# Design review: a minibinder for bacterial 6-carboxy-5,6,7,8-tetrahydropterin synthase

Target sequence: MATTVTVKVYFEAAHRLHNPQRSDEWNREVFGKCNNPHGHGHNYVIEASVTGEVDPDSGYLIDMKDLKAVLNGVVVNDVDHRHLNIEVPWLEDIIPSAENLARVFFERVAPALPQGIMLTALTVHETDRNSATYTNS

Starting binder, 63 residues: QNPDRWEPLLVYANERYAREALRYYRREYGNEYDFKLVPKRSRDDGERYYLVYARGPDIDELR

The two are predicted to dock like this:
Amino acid sequence: MATTVTVKVYFEAAHRLHNPQRSDEWNREVFGKCNNPHGHGHNYVIEASVTGEVDPDSGYLIDMKDLKAVLNGVVVNDVDHRHLNIEVPWLEDIIPSAENLARVFFERVAPALPQGIMLTALTVHETDRNSATYTNS
Amino acid sequence: QNPDRWEPLLVYANERYAREALRYYRREYGNEYDFKLVPKRSRDDGERYYLVYARGPDIDELR
Repeated sequence: MATTVTVKVYFEAAHRLHNPQRSDEWNREVFGKCNNPHGHGHNYVIEASVTGEVDPDSGYLIDMKDLKAVLNGVVVNDVDHRHLNIEVPWLEDIIPSAENLARVFFERVAPALPQGIMLTALTVHETDRNSATYTNS
Repeated sequence: QNPDRWEPLLVYANERYAREALRYYRREYGNEYDFKLVPKRSRDDGERYYLVYARGPDIDELR
């Protein structure tokens, strides 16, 4: 039996989907409008879910403010109000699709959590209807 | 959908990148759309950033 704590954080960013190892024709076919040379922006939501032991004296698994501070410290402060393709060094050479962002954000957040707290899922929402989730399984 | 409403299209921390994007969109789509660049300052840390807005008949064509 396990309890999961989930928090949401928000950031605004622009991105372009483009693979420089492929032809212009391939990129236009695969990414369509998302390949426009300057891209476009989203109001992103990150959902992060963690698990661990609930302290029987406090009833807390983790203070949600501390979880949000981790997300802000290793992800949001670096990506907020940025063009992801050109203004975020640790996204260099990564196509900033929701799928890749979820994976890369997961990989940055997981080691930053306190001992005994495990990241179980990280979801990146591009819109109300479009998201990608990365899990450690 | 209101073609007279300004919609955010792009965001940059660097003003030069924002101005390059503005020039591109005005050149490519200026017959049908209006574009503007709006400087902003983050309430959290005071950092400057730049929004490119568009208005026109079908903003989703630009996204």

The site on the synthase comprised the strand residues E12 to A14, the stretch from K33 to G41, and a loop running from D80 to E87. The binder's first strand lay across it, with backbone hydrogen bonds from L9 to target G41 and from A13, just past the strand, to target H81. Its first helix rested against target P37, H38, I86 and E87.

None of these binders was made or assayed, so all structures and outcomes are computed predictions. Each step applied one or more replacements to the running best, initially the starting binder.

## 1. Y12I, Y29K, E47D and Y49H

Binder Y12 lay against target H83, I86 and E87, Y29 grazed N36, E47 formed a salt bridge with R82, and Y49 rested on H81. The predicted binding verdict on these replacements: much worsened. The variant could not be placed reliably. Smaller side chains at 12, 47 and 49 may have loosened the hold on the target loop, though none was tried alone.

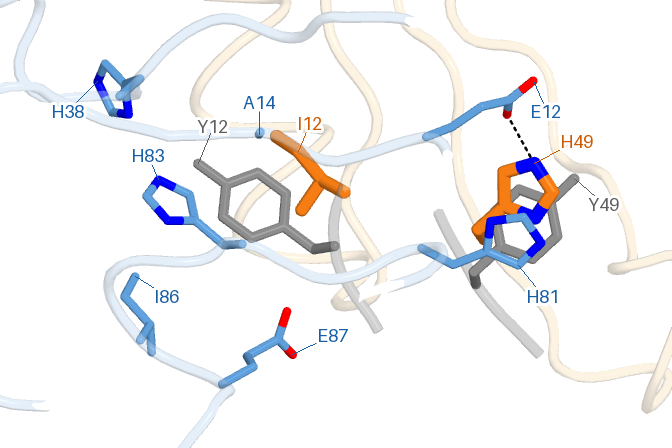
Y12I and Y49H near target H81, H83, I86 and E87, with old side chains gray, new ones orange and target residues blue. Dashes in these pictures mark polar contacts in a single prediction; the text follows the consensus of the predictions, so the two can differ.

## 2. Y25D

Y25, on the binder's first helix, hydrogen-bonded to the backbone of target G39. Y25D was likely a large setback, and no dependable complex emerged. Aspartate was probably too short to reach the same backbone.

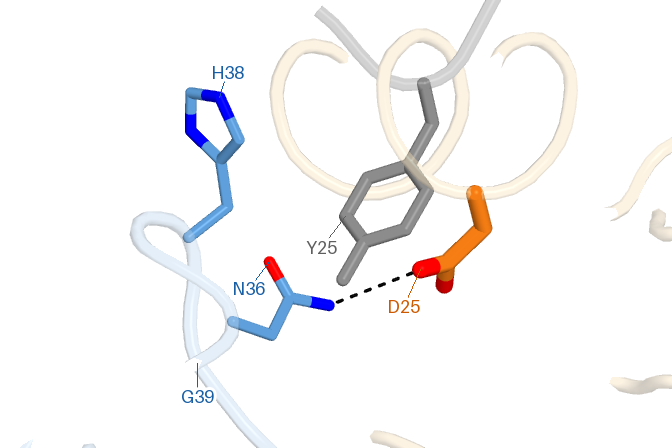
Y25D beside target N36, H38 and G39.

## 3. A21I

On the same helix, binder A21 sat against target H38. Introduced into this binder, A21I was a large predicted setback for binding. The binder's position became uncertain, perhaps because a branched side chain could not fit where a methyl group had.

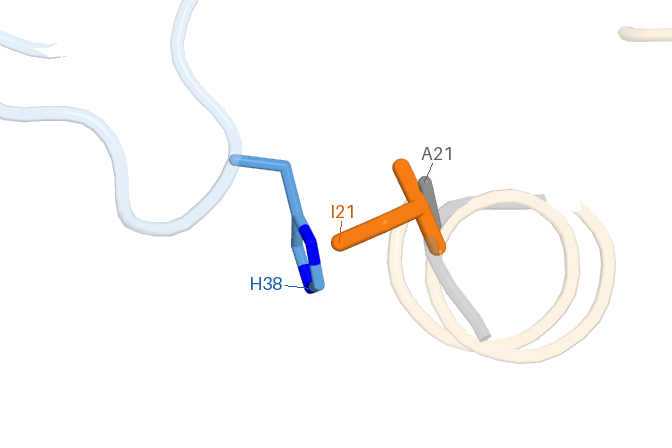
A21I near target H38, with the variant laid onto the earlier design's pose.

## 4. Y17L

Binder Y17, also helical, leaned on target I86 and E87. Predicted binding after Y17L deteriorated. The new contacts could not be assigned, but leucine may have covered this patch less well than a flat aromatic ring.

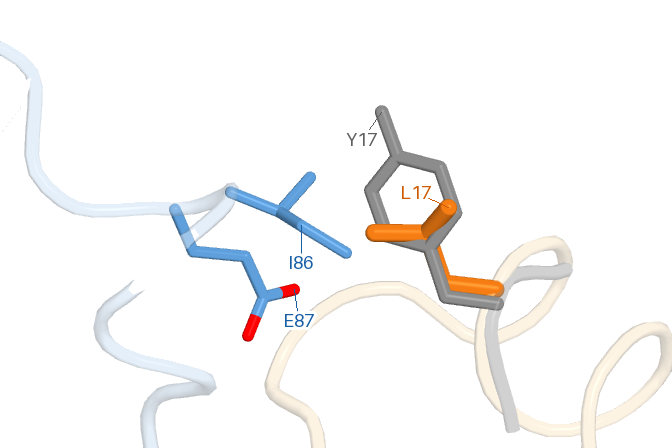
Y17L beside target I86 and E87.

## 5. Y24R

The binder's helical Y24 covered target P37 and H38. Against the running best, the Y24R variant was predicted to bind far more weakly. It found no convincing placement, suggesting that the proline and histidine rings suited an aromatic partner better than a flexible, charged one.

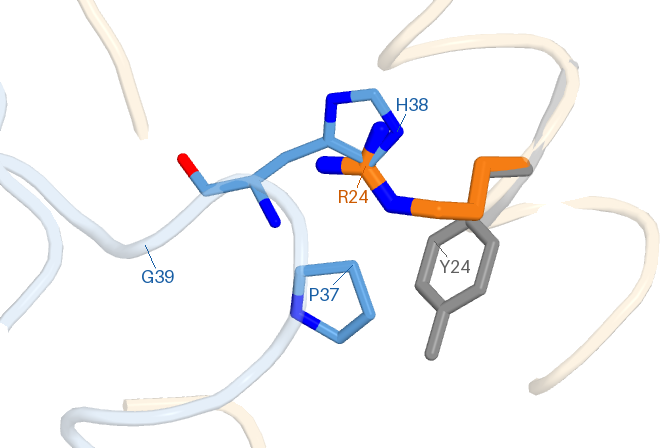
Y24R superimposed on the earlier pose, near target P37, H38 and G39.

## 6. P8R

P8, in the binder's first strand, had no lasting contact with the target. Owing to P8R, the modelled complex strengthened, and the variant became the running best. R8 formed a salt bridge with target E12 and a hydrogen bond to N43, while binder Y25 gained a hydrogen bond to the backbone of target P37. The new contacts may have helped, but so may the removal of proline, which lacks a backbone NH and often suits strands poorly.

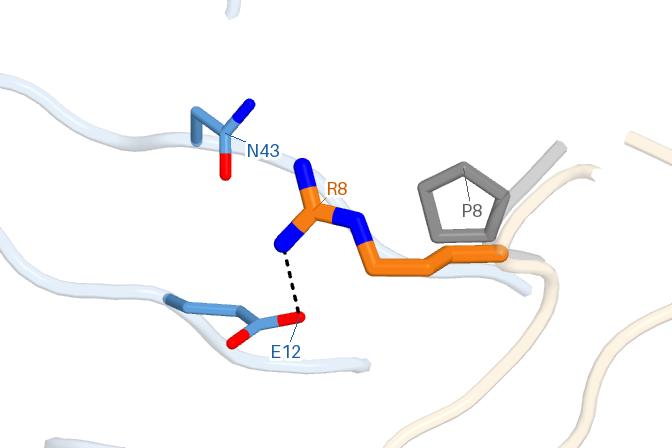
P8R with target E12 and N43.

## 7. L10E, V11A, E20V and E61R

Binder L10 lay over target H38, G39 and H40, and V11 nestled against target E12, A13, A14 and H81. Binder E20 brushed H38, and E61 brushed K33 and N36. The computed verdict on this set: binding greatly worsened. No clear arrangement remained. Lost nonpolar contact along the strand was one plausible cause among the combined changes.

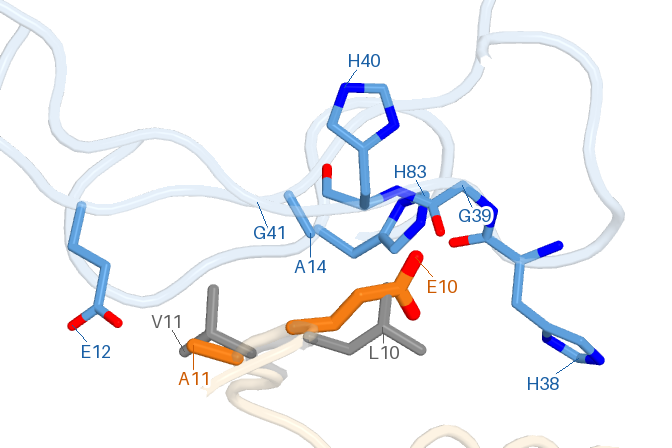
V11A and L10E overlaid on the earlier pose, near target E12, A14, H38 and H40.

## 8. A21Y

The methyl group of binder A21 still met target H38. A21Y was likely a major setback. The model offered no trustworthy fit, as might be expected if the bulky ring held the helix away from the target.

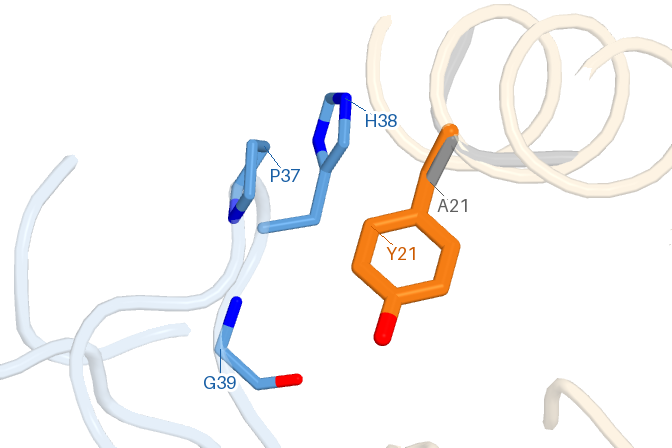
A21Y placed on the earlier pose, beside target P37, H38 and G39.

## 9. A21Q

This replacement put a flexible, polar side chain where binder A21 touched target H38. In this binder, A21Q was a severe setback for predicted binding, leaving the interface undefined. Branched, aromatic and polar replacements had now fared alike, which pointed to a shortage of room.

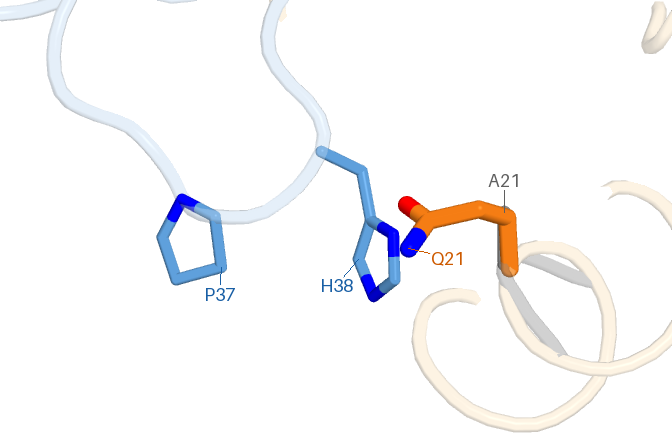
A21Q overlaid on the earlier pose, near target P37 and H38.

## 10. E61R

Binder loop residue E61 had formed a salt bridge with target K33 at the start, but only skimmed K33 and N36 in the running best. Computed binding after E61R deteriorated sharply, with no reliable geometry. Repulsion from K33 was possible, although such light contact hardly explained the size of the loss. This replacement alone might have accounted for step 7.

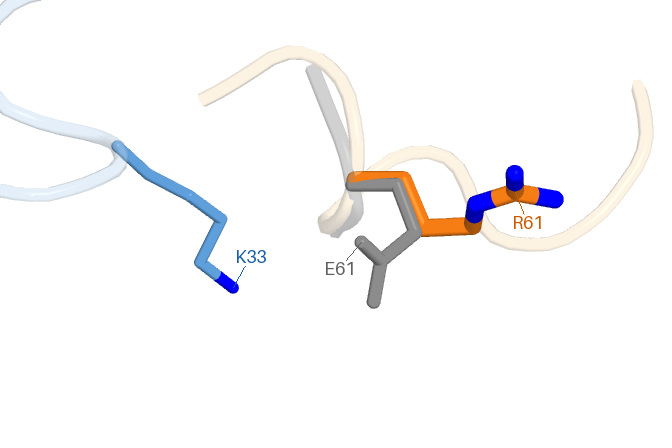
E61R superimposed on the earlier pose, near target K33.

## 11. L9I

Binder L9 paired with target G41 through a backbone hydrogen bond. Compared with the running best, the L9I variant was expected to bind more weakly. I9 kept that bond, but binder Y25 lost its bond to the backbone of target P37. Branching nearer the backbone may have shifted how the binder's strand and helix fitted together.

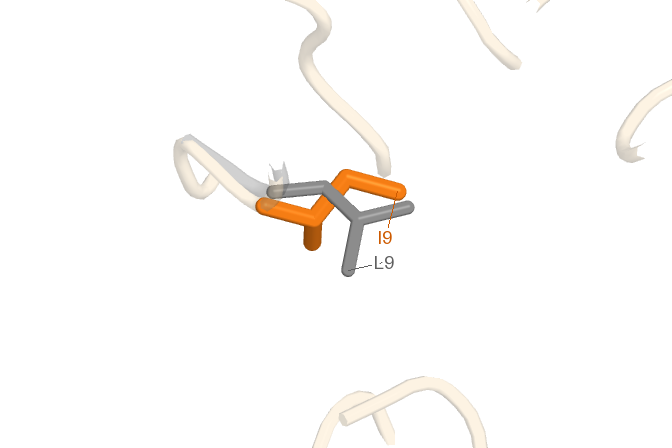
L9I, with no target residue close enough to be drawn.

## 12. Y17F, E47Y, L51Q and D60Q

Binder Y17 contacted target I86 and E87, and E47 paired with R82, while L51 and D60 only grazed E12 and K33, respectively. With these replacements, the modelled complex weakened greatly.

F17, Q51 and Q60 kept their predecessors' contacts. Y47 lay against target H81 and R82, hydrogen-bonding to both and to the backbone of D80. However, the salt bridge was gone, as was the bond from binder Y25 to target P37. Those losses may have outweighed the new contacts, though no single replacement could be blamed.

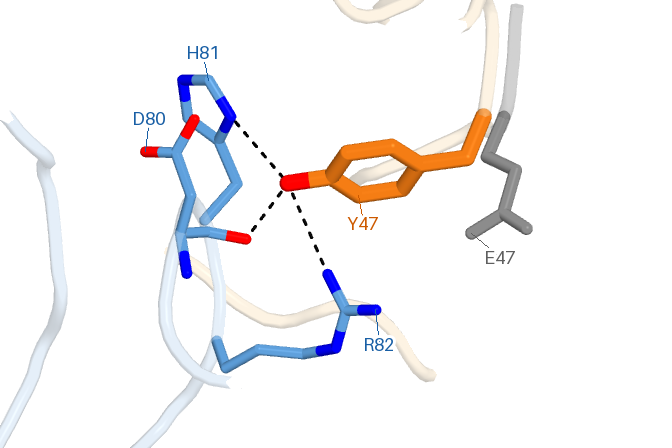
E47Y with target D80, H81 and R82.

## 13. R8P, N14S, E20R and L51I

Binder R8 engaged target E12 and N43, and the backbone of N14 bonded to E87. Binder E20 and L51 lightly touched H38 and E12, respectively. The predicted verdict on the group: binding much worsened. Its position on the target was unresolved. Restoring proline presumably undid the gain of step 6, and the other replacements may have added to the loss.

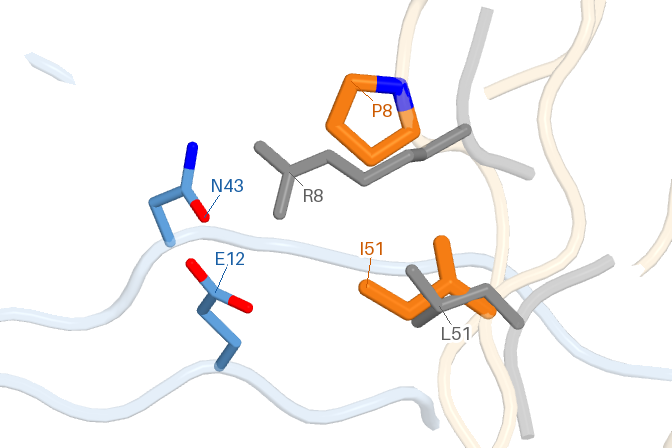
R8P and L51I near target E12 and N43.

## 14. Y12R

In the binder's first strand, Y12 rested against target H83, I86 and E87. Y12R was likely a large setback. No credible complex formed in the model, despite the chance of pairing with E87. The patch seemed to favor a broad ring over a complementary charge, consistent with step 1.

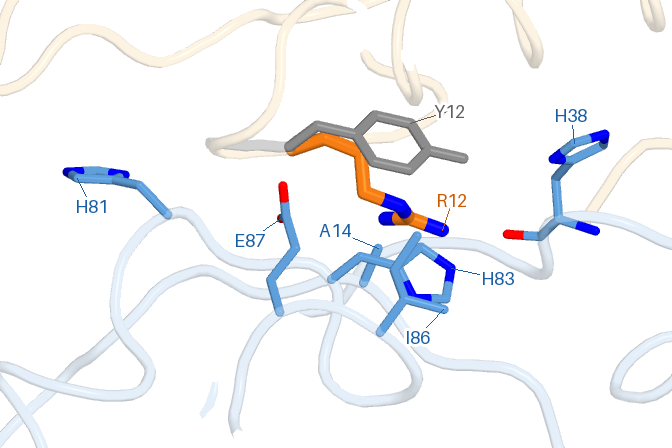
Y12R laid onto the earlier pose, near target H81, H83, I86 and E87.

## 15. L51R

L51, in the binder's third strand, made only glancing contact with target E12. Introduced here, L51R was a predicted improvement for binding and joined P8R in the running best. R51 formed a salt bridge with E12, and binder Y25 regained a hydrogen bond to the backbone of target G39. Arginine's reach and positive charge probably turned a marginal contact into a useful one.

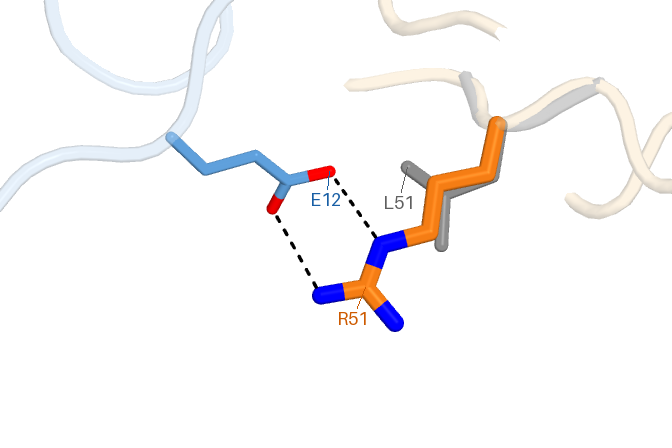
L51R with target E12.

## 16. L10Y, E20W, Y24G and R63Q

Binder L10 covered target H38 to H40, E20 skimmed H38, Y24 lay on P37 and H38, and R63 touched H40. Predicted binding after these replacements deteriorated steeply, and the contacts were indeterminate. Glycine removed the ring at 24 and may have destabilized the helix, while the larger residues at 10 and 20 could have crowded target H38.

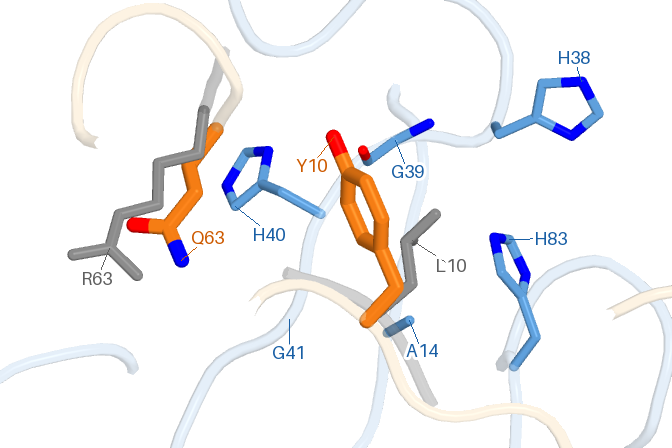
L10Y and R63Q overlaid on the earlier pose, near target H38, G39 and H40.

## 17. Y24D, E47Q, Y49R and L62K

Binder Y24 met target P37 and H38, E47 paired with R82, Y49 leaned on H81, and the backbone of L62 bonded to N36. Against the running best, this variant was predicted to bind far more weakly. It had no well-defined placement. Giving up aromatic contacts and the charge facing R82 probably cost it on both sides of the site, in unknown shares.

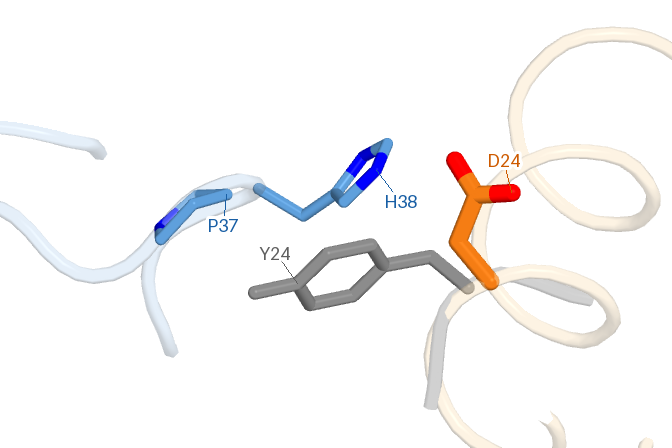
Y24D superimposed on the earlier pose, beside target P37 and H38.

## 18. R8A, D34E, R48K and A54F

Binder R8 held a salt bridge to target E12 and a hydrogen bond to N43. D34, R48 and A54, in the binder's second and third strands, had no persistent target contact. Owing to these replacements together, the modelled complex strengthened, and all were carried forward.

None of the new residues touched the target steadily, and binder R63 lost its contact with target H40, so the contacts did not explain the gain. With R51 serving E12, arginine at 8 may have become dispensable.

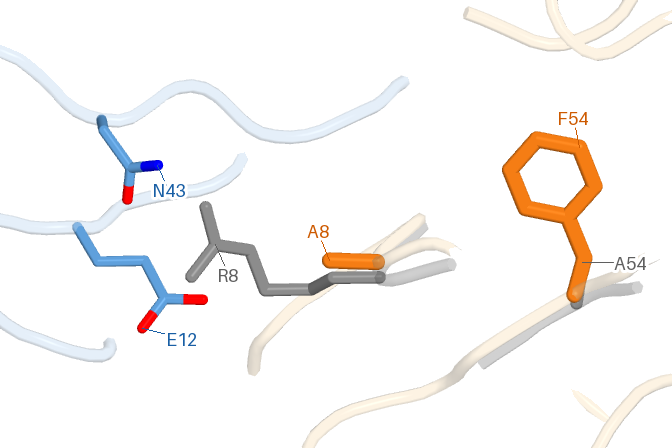
R8A and A54F, with target E12 and N43.

## 19. N31D

N31 sat in a binder loop with no sustained target contact. N31D was likely a wash, and the running best was kept. D31 also stayed clear of the target, which probably explained why the added charge mattered little.

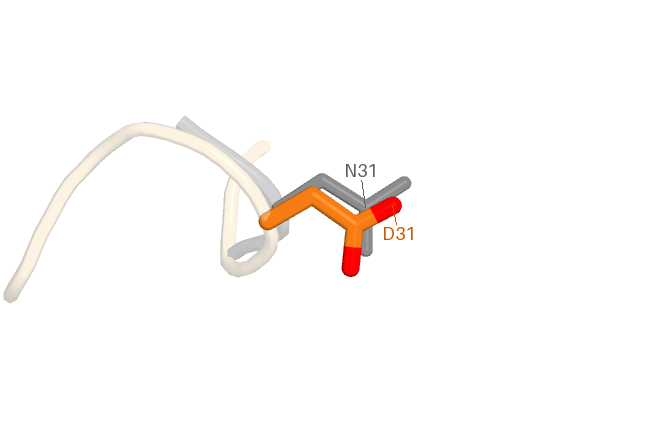
N31D, with no target residue near enough to be shown.

## The best design and what the target favored

The best design came from step 18 and was predicted to bind far better than the start, from which it differed by P8A, D34E, R48K, L51R and A54F.

Final sequence: QNPDRWEALLVYANERYAREALRYYRREYGNEYEFKLVPKRSRDDGEKYYRVYFRGPDIDELR

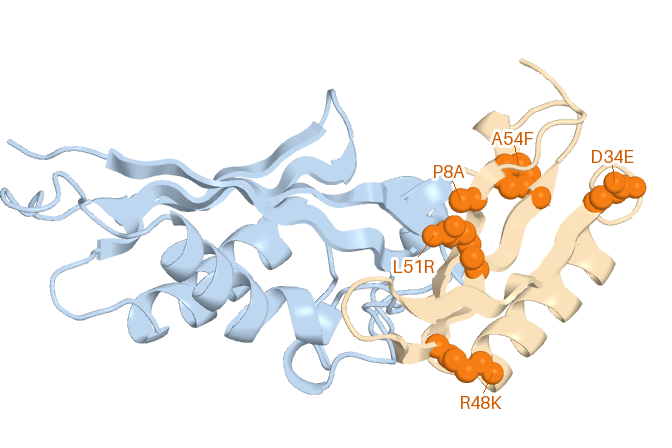
The final complex, with the target pale blue, the binder pale orange and side chains that differ from the start as orange spheres.

The predictions favored a binder anchored through its backbone, from L9 to target G41, from A13 to H81, and from A13 and N14 to E87. Between these anchors, nonpolar L10 and V11 covered the middle of the site, though neither was varied alone. Binder tyrosines served the flanks: Y12 and Y17 against target I86 and E87, Y24 and Y25 at P37 and H38, and Y49 on H81. Position 21 appeared to need a side chain as small as alanine. The favored charge pairs were binder R51 with target E12 and, less directly supported, binder E47 with target R82.

The predictions argued against bulk at binder position 21, proline at 8, isoleucine at 9, arginine at 61, and giving up the rings at 12, 17, 24 or 25. Binder D44 remained near the like-charged target D80, a possible repulsion that no step explored.